Researcher: How does a small binder grip a site where exposed aromatic, proline and methionine side chains lie among charged groups and loop backbone?

Modeller: It has to cover the greasy patches without leaving polar groups stranded. The target is a glutaredoxin domain-containing protein from Actinomycetota. All structures and binding effects here are computational predictions, with no experimental measurements behind them.

Researcher: The target sequence is MWLEVSVNEEQHLSGSTEPTDDLPVADGEVHAIVYWRPGCPFCAMLRAGLRLKRVPFREVNIWHDPEAAAFVRSVARGNETVPTVSVGSVSLVNPSAGEVAALVAAARG

The starting minibinder is MKSREEEFIEEIAAAVIAFFKRNGLDIERYMRRYGGPRSIYFDLPDEVTDDFDRYIERVYLDFVLN

Structure prediction before any mutation:
């Protein structure tokens, strides 16, 4: 019976002050989603540029994520073009870090 | 006189050539084009892929910081 399995709700964790290297962007914070793949020099360049400009972003490796690859095809005219970036409902194909920074800034404002 | 983007593309191209030469790999065997004019990647063996990506990131950072 499933009633006994409901004992796992006991956690009251508070991560009040410990940032981690893998900490995601804050909930509700405007950020970019970067679709990339290994071995792509423009992807490596974009990632480094976004970090340098302190643009909040997350990464999705489409090489092993069929749903992410399908999304990229839907915004890149059927191609799996990387890097591709989305901020909310807006997508940019092969943008510069400056273009992504401007889009994130515009979405915040 | 070159734009900032042209300078970076030339630096990346030189770095890619140097990486393949140092590793004894033929660029033409691994280069793939995907979509637009700057949508390229190198279908490298797994053992070198991480080294390649990290190397390109370092070259980019050195370019923009120096």
């Amino acid at each position: 019976m499933w009633l006994e399995v409901s004992v796992n709700e006991e956690q009251h964790l508070s991560g009040s002050t410990e940032p981690t290297d893998d900490l995601p962007v804050a909930d509700g914070e405007v950020h970019a989603i970067v679709y990339w793949r290994p071995g792509c020099p423009f992807c490596a360049m974009l990632r480094a540029g976004l970090r340098l400009k302190r643009v909040p972003f997350r990464e999705v490796n489409i090489w092993h994520d069929p749903e992410a690859a399908a999304f990229v095809r839907s915004v890149a005219r059927g191609n799996e073009t990387v890097p591709t970036v989305s901020v909310g409902s807006v997508s940019l194909v092969n943008p510069s870090a400056g273009e992504v920074a401007a889009l994130v800034a515009a979405a915040r404002g | 006189m070159k734009s900032r983007e042209e300078e970076f593309i030339e630096e990346i191209a030189a770095a890619v050539i140097a990486f393949f030469k140092r590793n004894g790999l033929d660029i033409e065997r691994y280069m793939r084009r995907y979509g637009g004019p700057r949508s390229i990647y190198f279908d490298l063996p797994d053992e070198v892929t991480d080294d390649f990506d990290r190397y390109i990131e370092r070259v980019y950072l050195d370019f923009v910081l120096n």

What does Y34Q+I40Y do?

Modeller: It is computed to be favorable and becomes the parent sequence. In the binder's loop, Y34 lies against target E80 and T81; Q34 keeps T81 and hydrogen-bonds to the target's V82 backbone. Strand residue 40 still covers target P41 and F42, which binder I12 now reaches too. Either mutation could be responsible.

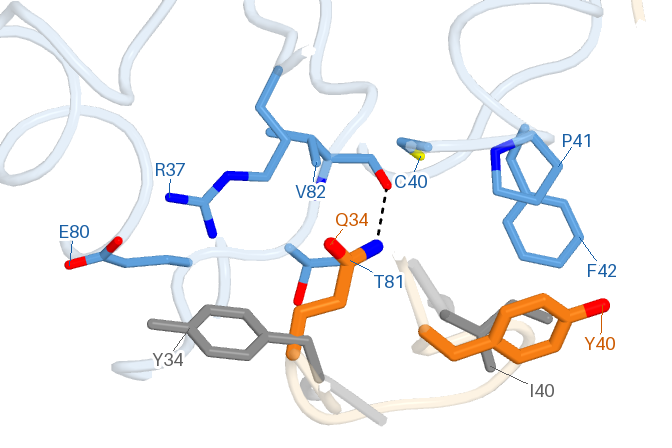
Y34Q+I40Y near target P41, F42, T81 and V82, with old side chains gray, new ones orange and target residues blue. Only one of the repeated predictions is pictured each time, with dashes for its possible hydrogen bonds; the text goes by what most predictions agree on, which may be fewer bonds.

Researcher: What about F8L+N23R+D46E?

Modeller: The computed effect is favorable, so all three are carried forward. In the binder's first helix, L8 meets target M45 as phenylalanine did, and I12 moves onto that methionine from target P41 and F42. Binder positions 23 and 46 have no stable contact before or after, so the contacts leave the gain largely unexplained.

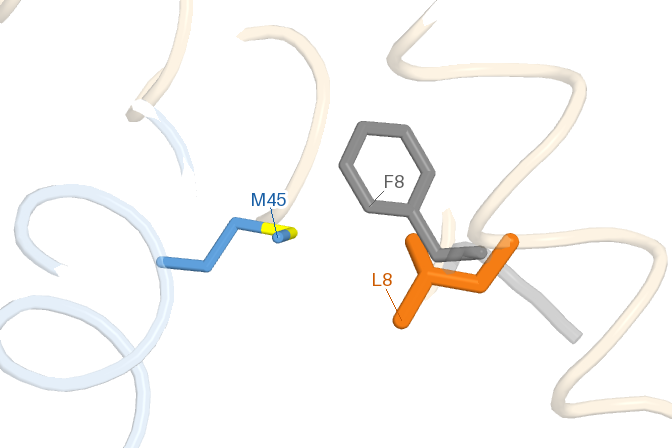
F8L beside target M45.

Researcher: And I12V+F42M+Y60F?

Modeller: That design is computed to be strongly unfavorable and is dropped. The binder docks differently. Its strand residue F42 had a backbone hydrogen bond to target G39 and lay against P41; methionine loses both and meets target W63. Binder V12 retains target M45, while F60 trades target M45 and G49 for R51. Losing the strand's anchor may matter, but it isn't isolated.

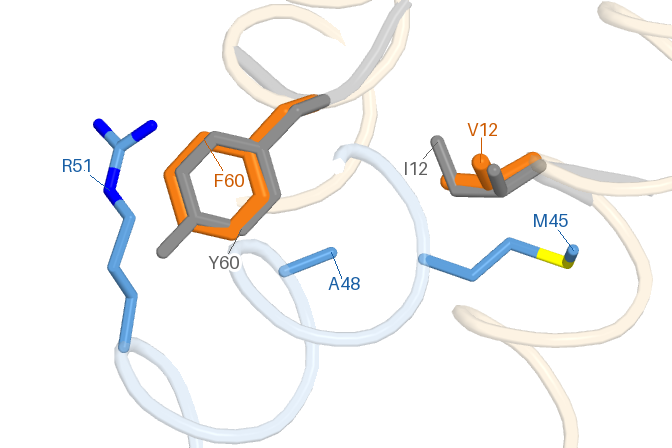
Y60F and I12V near target M45, A48 and R51, with the old binder laid onto the new pose.

Researcher: How does Q34N+L61D fare?

Modeller: It is computed to be unfavorable, and the parent sequence stays. Binder Q34 only grazes the target loop in this parent, whereas N34 touches target E80 and bonds to T81 through backbone. In the binder's second helix, though, D61 loses leucine's packing on target A48, and L65 leaves target L52 as the pose shifts. Lost nonpolar contact plausibly outweighs the new bond.

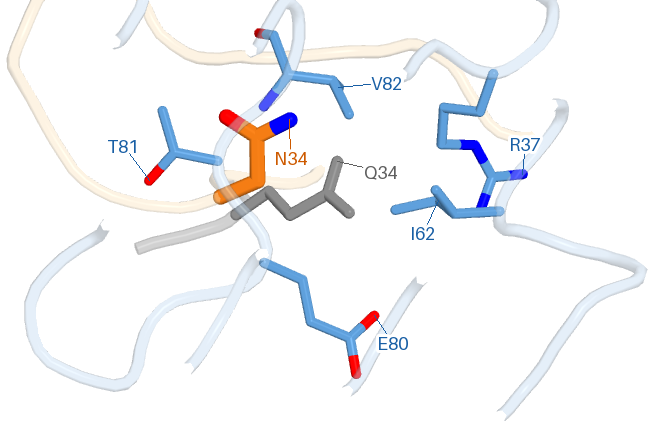
Q34N near target E80, T81 and V82.

Researcher: What happens with I9Y+T49L+E57R?

Modeller: This one is computed to be favorable and becomes the parent sequence. Binder Y9 adds target M45 to its contact with F42. In the second helix, L49 keeps target P38 and reaches W63, as binder E46 now does. Binder R57 swaps a salt bridge with target R51 for like-charge proximity, so I infer that the added packing compensates.

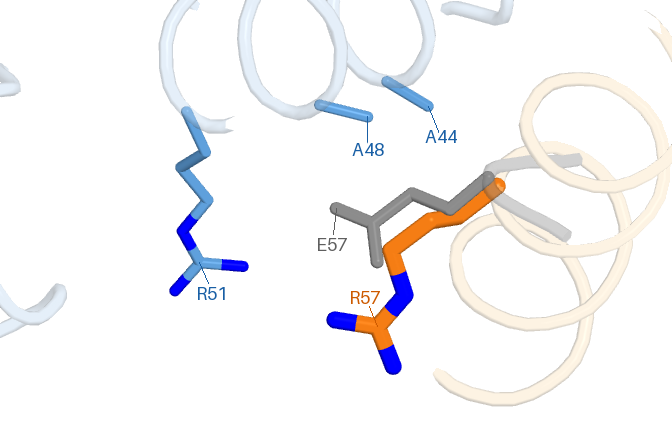
E57R near target A44, A48 and R51.

Researcher: What comes of Y41W+D53Q?

Modeller: The pair is computed to be strongly unfavorable and is discarded. No reliable pose emerges. In the parent sequence, strand residue Y41 rests on target R37 and C40, while helix residue D53 hydrogen-bonds to the target's G39 backbone. A bulkier ring or a longer, neutral side chain could disturb that fit.

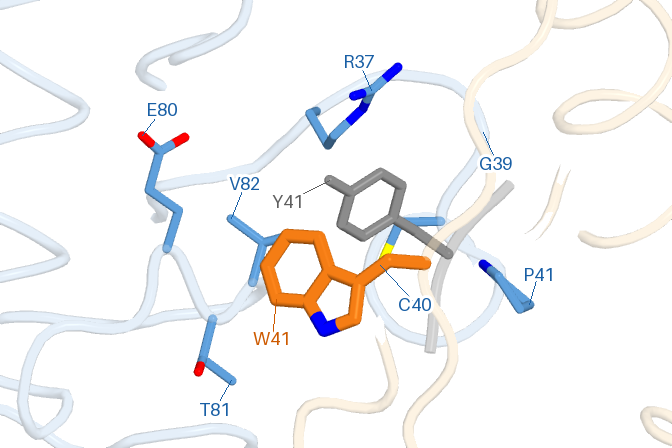
Y41W near target R37, G39 and C40, with the variant laid onto the earlier design's pose.

Researcher: And Q34I+F42Y+D53E?

Modeller: Its computed effect is strongly unfavorable, leaving the parent sequence in place. Binder I34 touches target E80 but lacks the hydrogen bonds to T81 and V82 that Q34 makes in this parent. Binder Y42 preserves phenylalanine's contacts. Binder E53 still bonds to target G39 but leaves P38, and the pose shifts. Aspartate's shorter reach may suit this loop better.

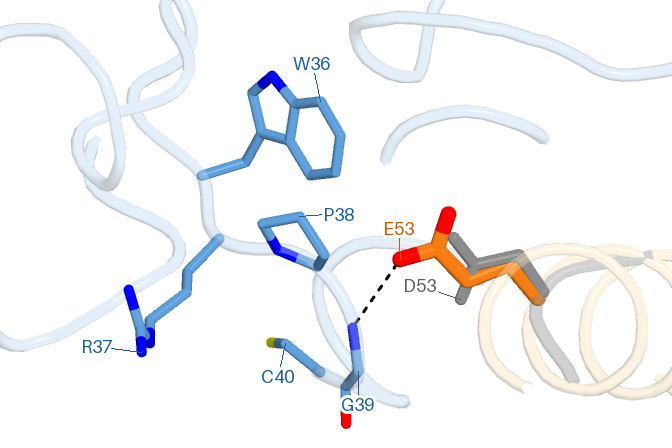
D53E near target P38 and G39, with the old binder laid onto the new pose.

Researcher: What does S39M+D50N do?

Modeller: It is computed to be favorable, giving a new parent sequence. The binder's loop serine hardly reaches the target, whereas the longer, nonpolar M39 lies against target T81 and N94. Binder N50 brushes target P38, where aspartate had no stable contact. The pose shifts, costing backbone bonds from binder Q34 and R38 but bringing R4 and E5 onto target L52, with E5 also pairing with K53. The broader coverage probably helps.

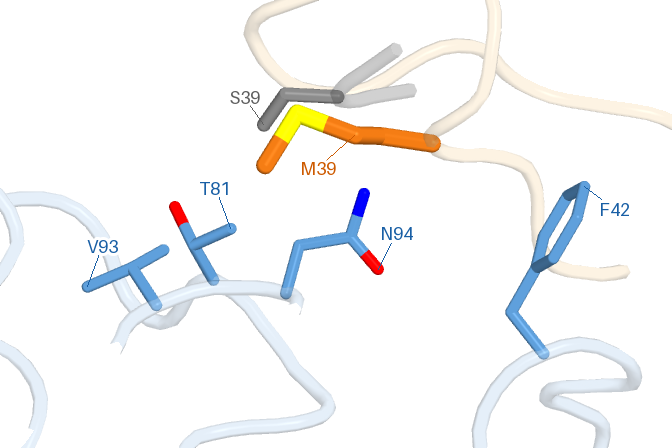
S39M near target F42, T81 and N94.

Researcher: How about Y60E+L61D, in the second helix?

Modeller: That is computed to be unfavorable and isn't kept. Binder Y60 now hydrogen-bonds to target D21 and covers A44 and A48, while L61 lies along target R51. Binder E60 forms salt bridges with target R47 and R51, and D61 with R51, but the pose shifts and binder R57 leaves target T20 and D21. Exposed ion pairs may not repay that loss.

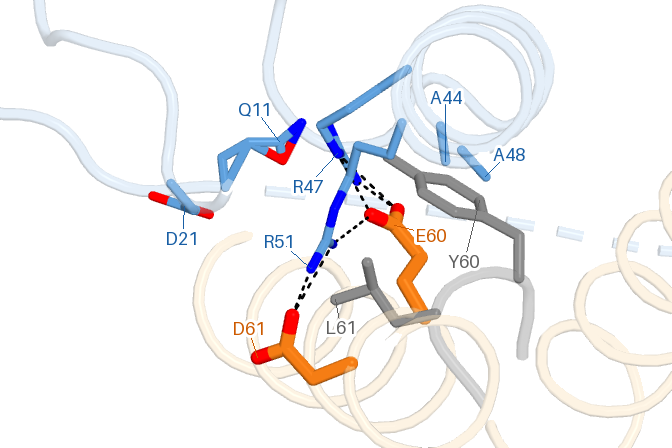
Y60E+L61D near target D21, R47, A48 and R51.

Researcher: And A15G+L49A+Y60E?

Modeller: Strongly unfavorable, by computation, so the parent sequence stands. Binder A49 keeps target P38 and W63 but loses G39, and E60 exchanges target D21 for R47. Binder R4 and E5 leave target L52. Binder position 15 has no stable contact either way, though glycine could loosen its helix.

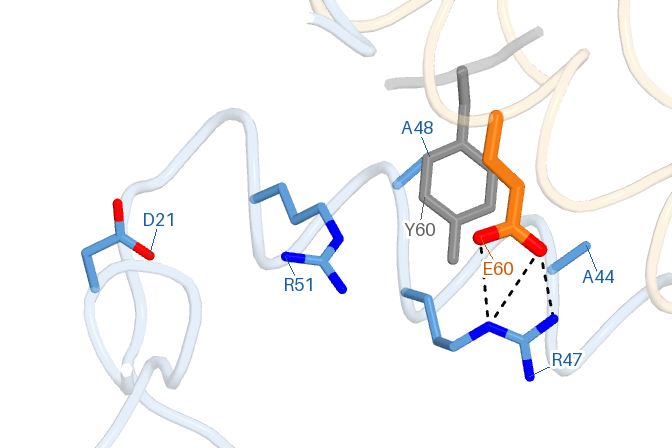
Y60E near target D21, A44 and R47.

Researcher: What about Y60E+V64L?

Modeller: The design is computed to be roughly neutral and doesn't replace the parent sequence. Binder E60 again loses target D21, pairing here with R51. Near the end of the same helix, L64 keeps valine's contact with target L52 but not R51. The larger leucine might offset a cost at position 60, though the contacts don't show how.

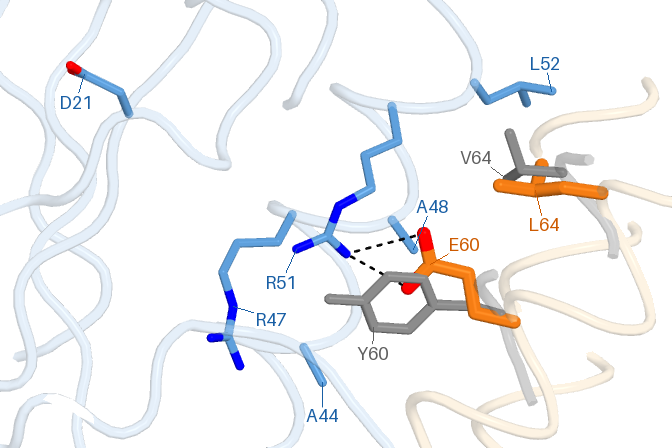
Y60E+V64L near target D21, R51 and L52.

Researcher: How does A18E+Y60E come out?

Modeller: It is computed to be strongly unfavorable and is set aside. Position 18, in the binder's first helix, makes no lasting contact as either residue. Binder E60 trades target D21 for a salt bridge with R47. The pose shifts, separating binder E5 from target L52 and binder Y9 from target G49.

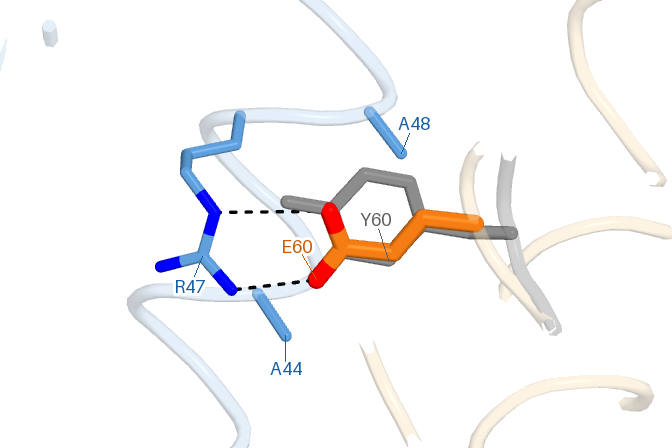
Y60E near target A44, R47 and A48, with the old binder laid onto the new pose.

Researcher: And Q34R+Y41D?

Modeller: These mutations are computed to be strongly unfavorable together, and neither is kept. Binder R34 meets target F42, where glutamine only skimmed the loop around target T81. Binder D41 loses tyrosine's hold on target R37 and C40, and neighboring M39, Y40 and F42 also lose contacts. The tyrosine ring may help seat the whole strand.

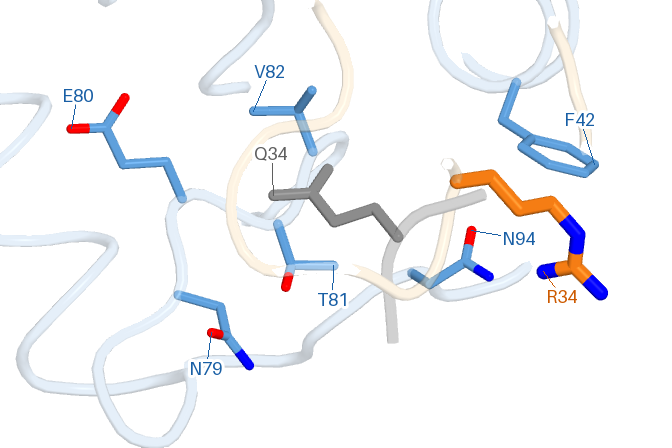
Q34R near target F42, E80 and T81.

Researcher: What does Y40F+L49W give?

Modeller: A strongly unfavorable computed result, so the parent sequence stays. No dependable pose is found. Binder Y40, which rests on target F42, loses only its hydroxyl, while tryptophan adds much bulk where binder L49 fits against target P38, G39 and W63. Crowding is plausible but unproven.

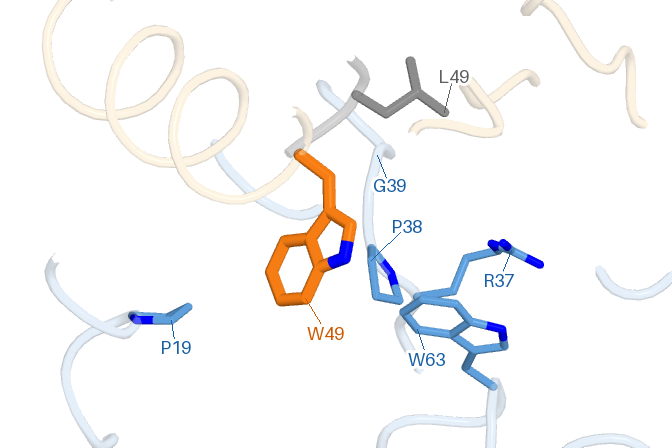
L49W near target P38, G39 and W63.

Researcher: And L49A+Y60E?

Modeller: It is computed to be strongly unfavorable and is not carried forward. Binder A49 retains only target W63, and the pose shifts. Binder E60 pairs with target R47 and R51 but loses D21. The similar outcome with A15G suggests that the glycine isn't needed to explain that earlier drop.

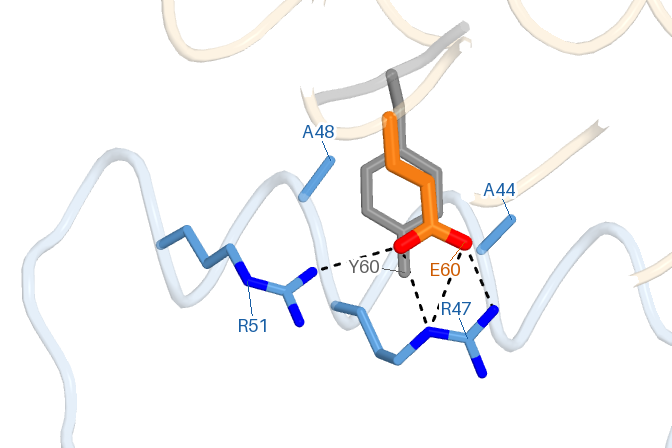
Y60E near target R47, A48 and R51, with the old binder laid onto the new pose.

Researcher: What about E7L+Y60E?

Modeller: This design is computed to be strongly unfavorable, and the parent sequence remains. Position 7 of the binder's first helix has no stable contact before or after. Binder E60 swaps target D21 for R47, while binder E5 and L8 leave target L52. Y60E is the likely liability, although it never appears alone and is tolerated alongside V64L.

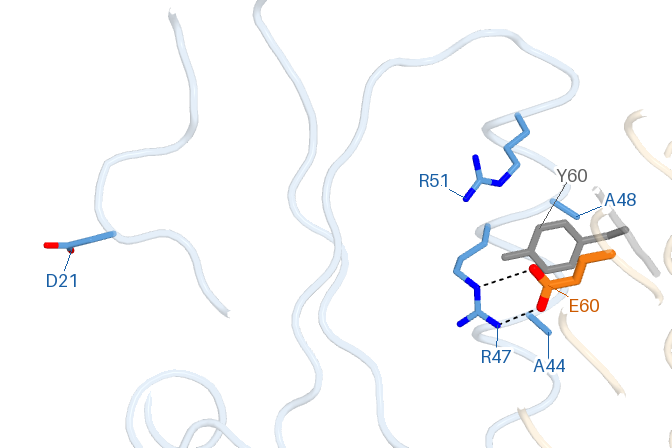
Y60E near target D21, R47 and A48.

Researcher: Which design is best overall?

Modeller: The parent sequence established by S39M+D50N, which also carries Y34Q+I40Y, F8L+N23R+D46E and I9Y+T49L+E57R. It is computed to be far more favorable than the start, with a confidently predicted interface.

Its sequence is MKSREEELYEEIAAAVIAFFKRRGLDIERYMRRQGGPRMYYFDLPEEVLNDFDRYIRRVYLDFVLN

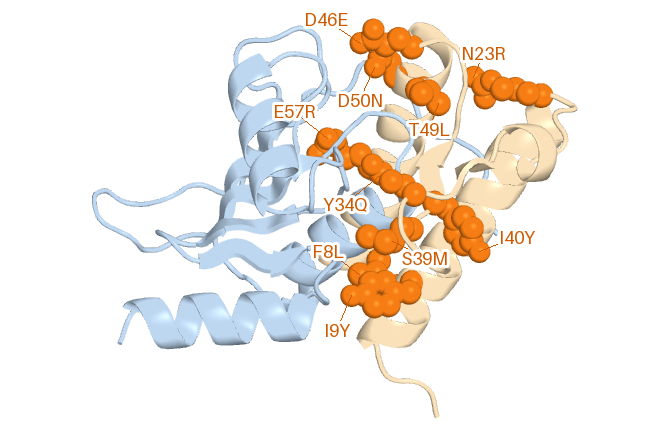
The whole final complex, target pale blue and binder pale orange, with side chains that differ from the start as orange spheres.

Researcher: So what does this target want from a binder?

Modeller: The predictions favor a close fit around the target's R37 to P41 stretch. The binder supplies aromatic rings at Y41 and F42, a backbone bond to target G39, a short carboxylate at D53, and a medium-sized nonpolar L49 against target P38 and W63. Beside these, binder M39 reaches target T81 and N94, and Y40 covers target F42.

Along the target's helix, they favor nonpolar coverage of M45, A48 and L52 by binder L8, Y9, I12 and V64. Polar partners complete the interface, with binder E5 meeting target K53, Y60 bonding to target D21, and R57 pairing with target D21 and E59.

They weigh against tryptophan or aspartate at binder position 41, alanine or tryptophan at 49, longer side chains at 53, and, in most combinations, acids at 60 or 61, even when these form salt bridges. Because mutations come in groups, each single-position preference remains an inference.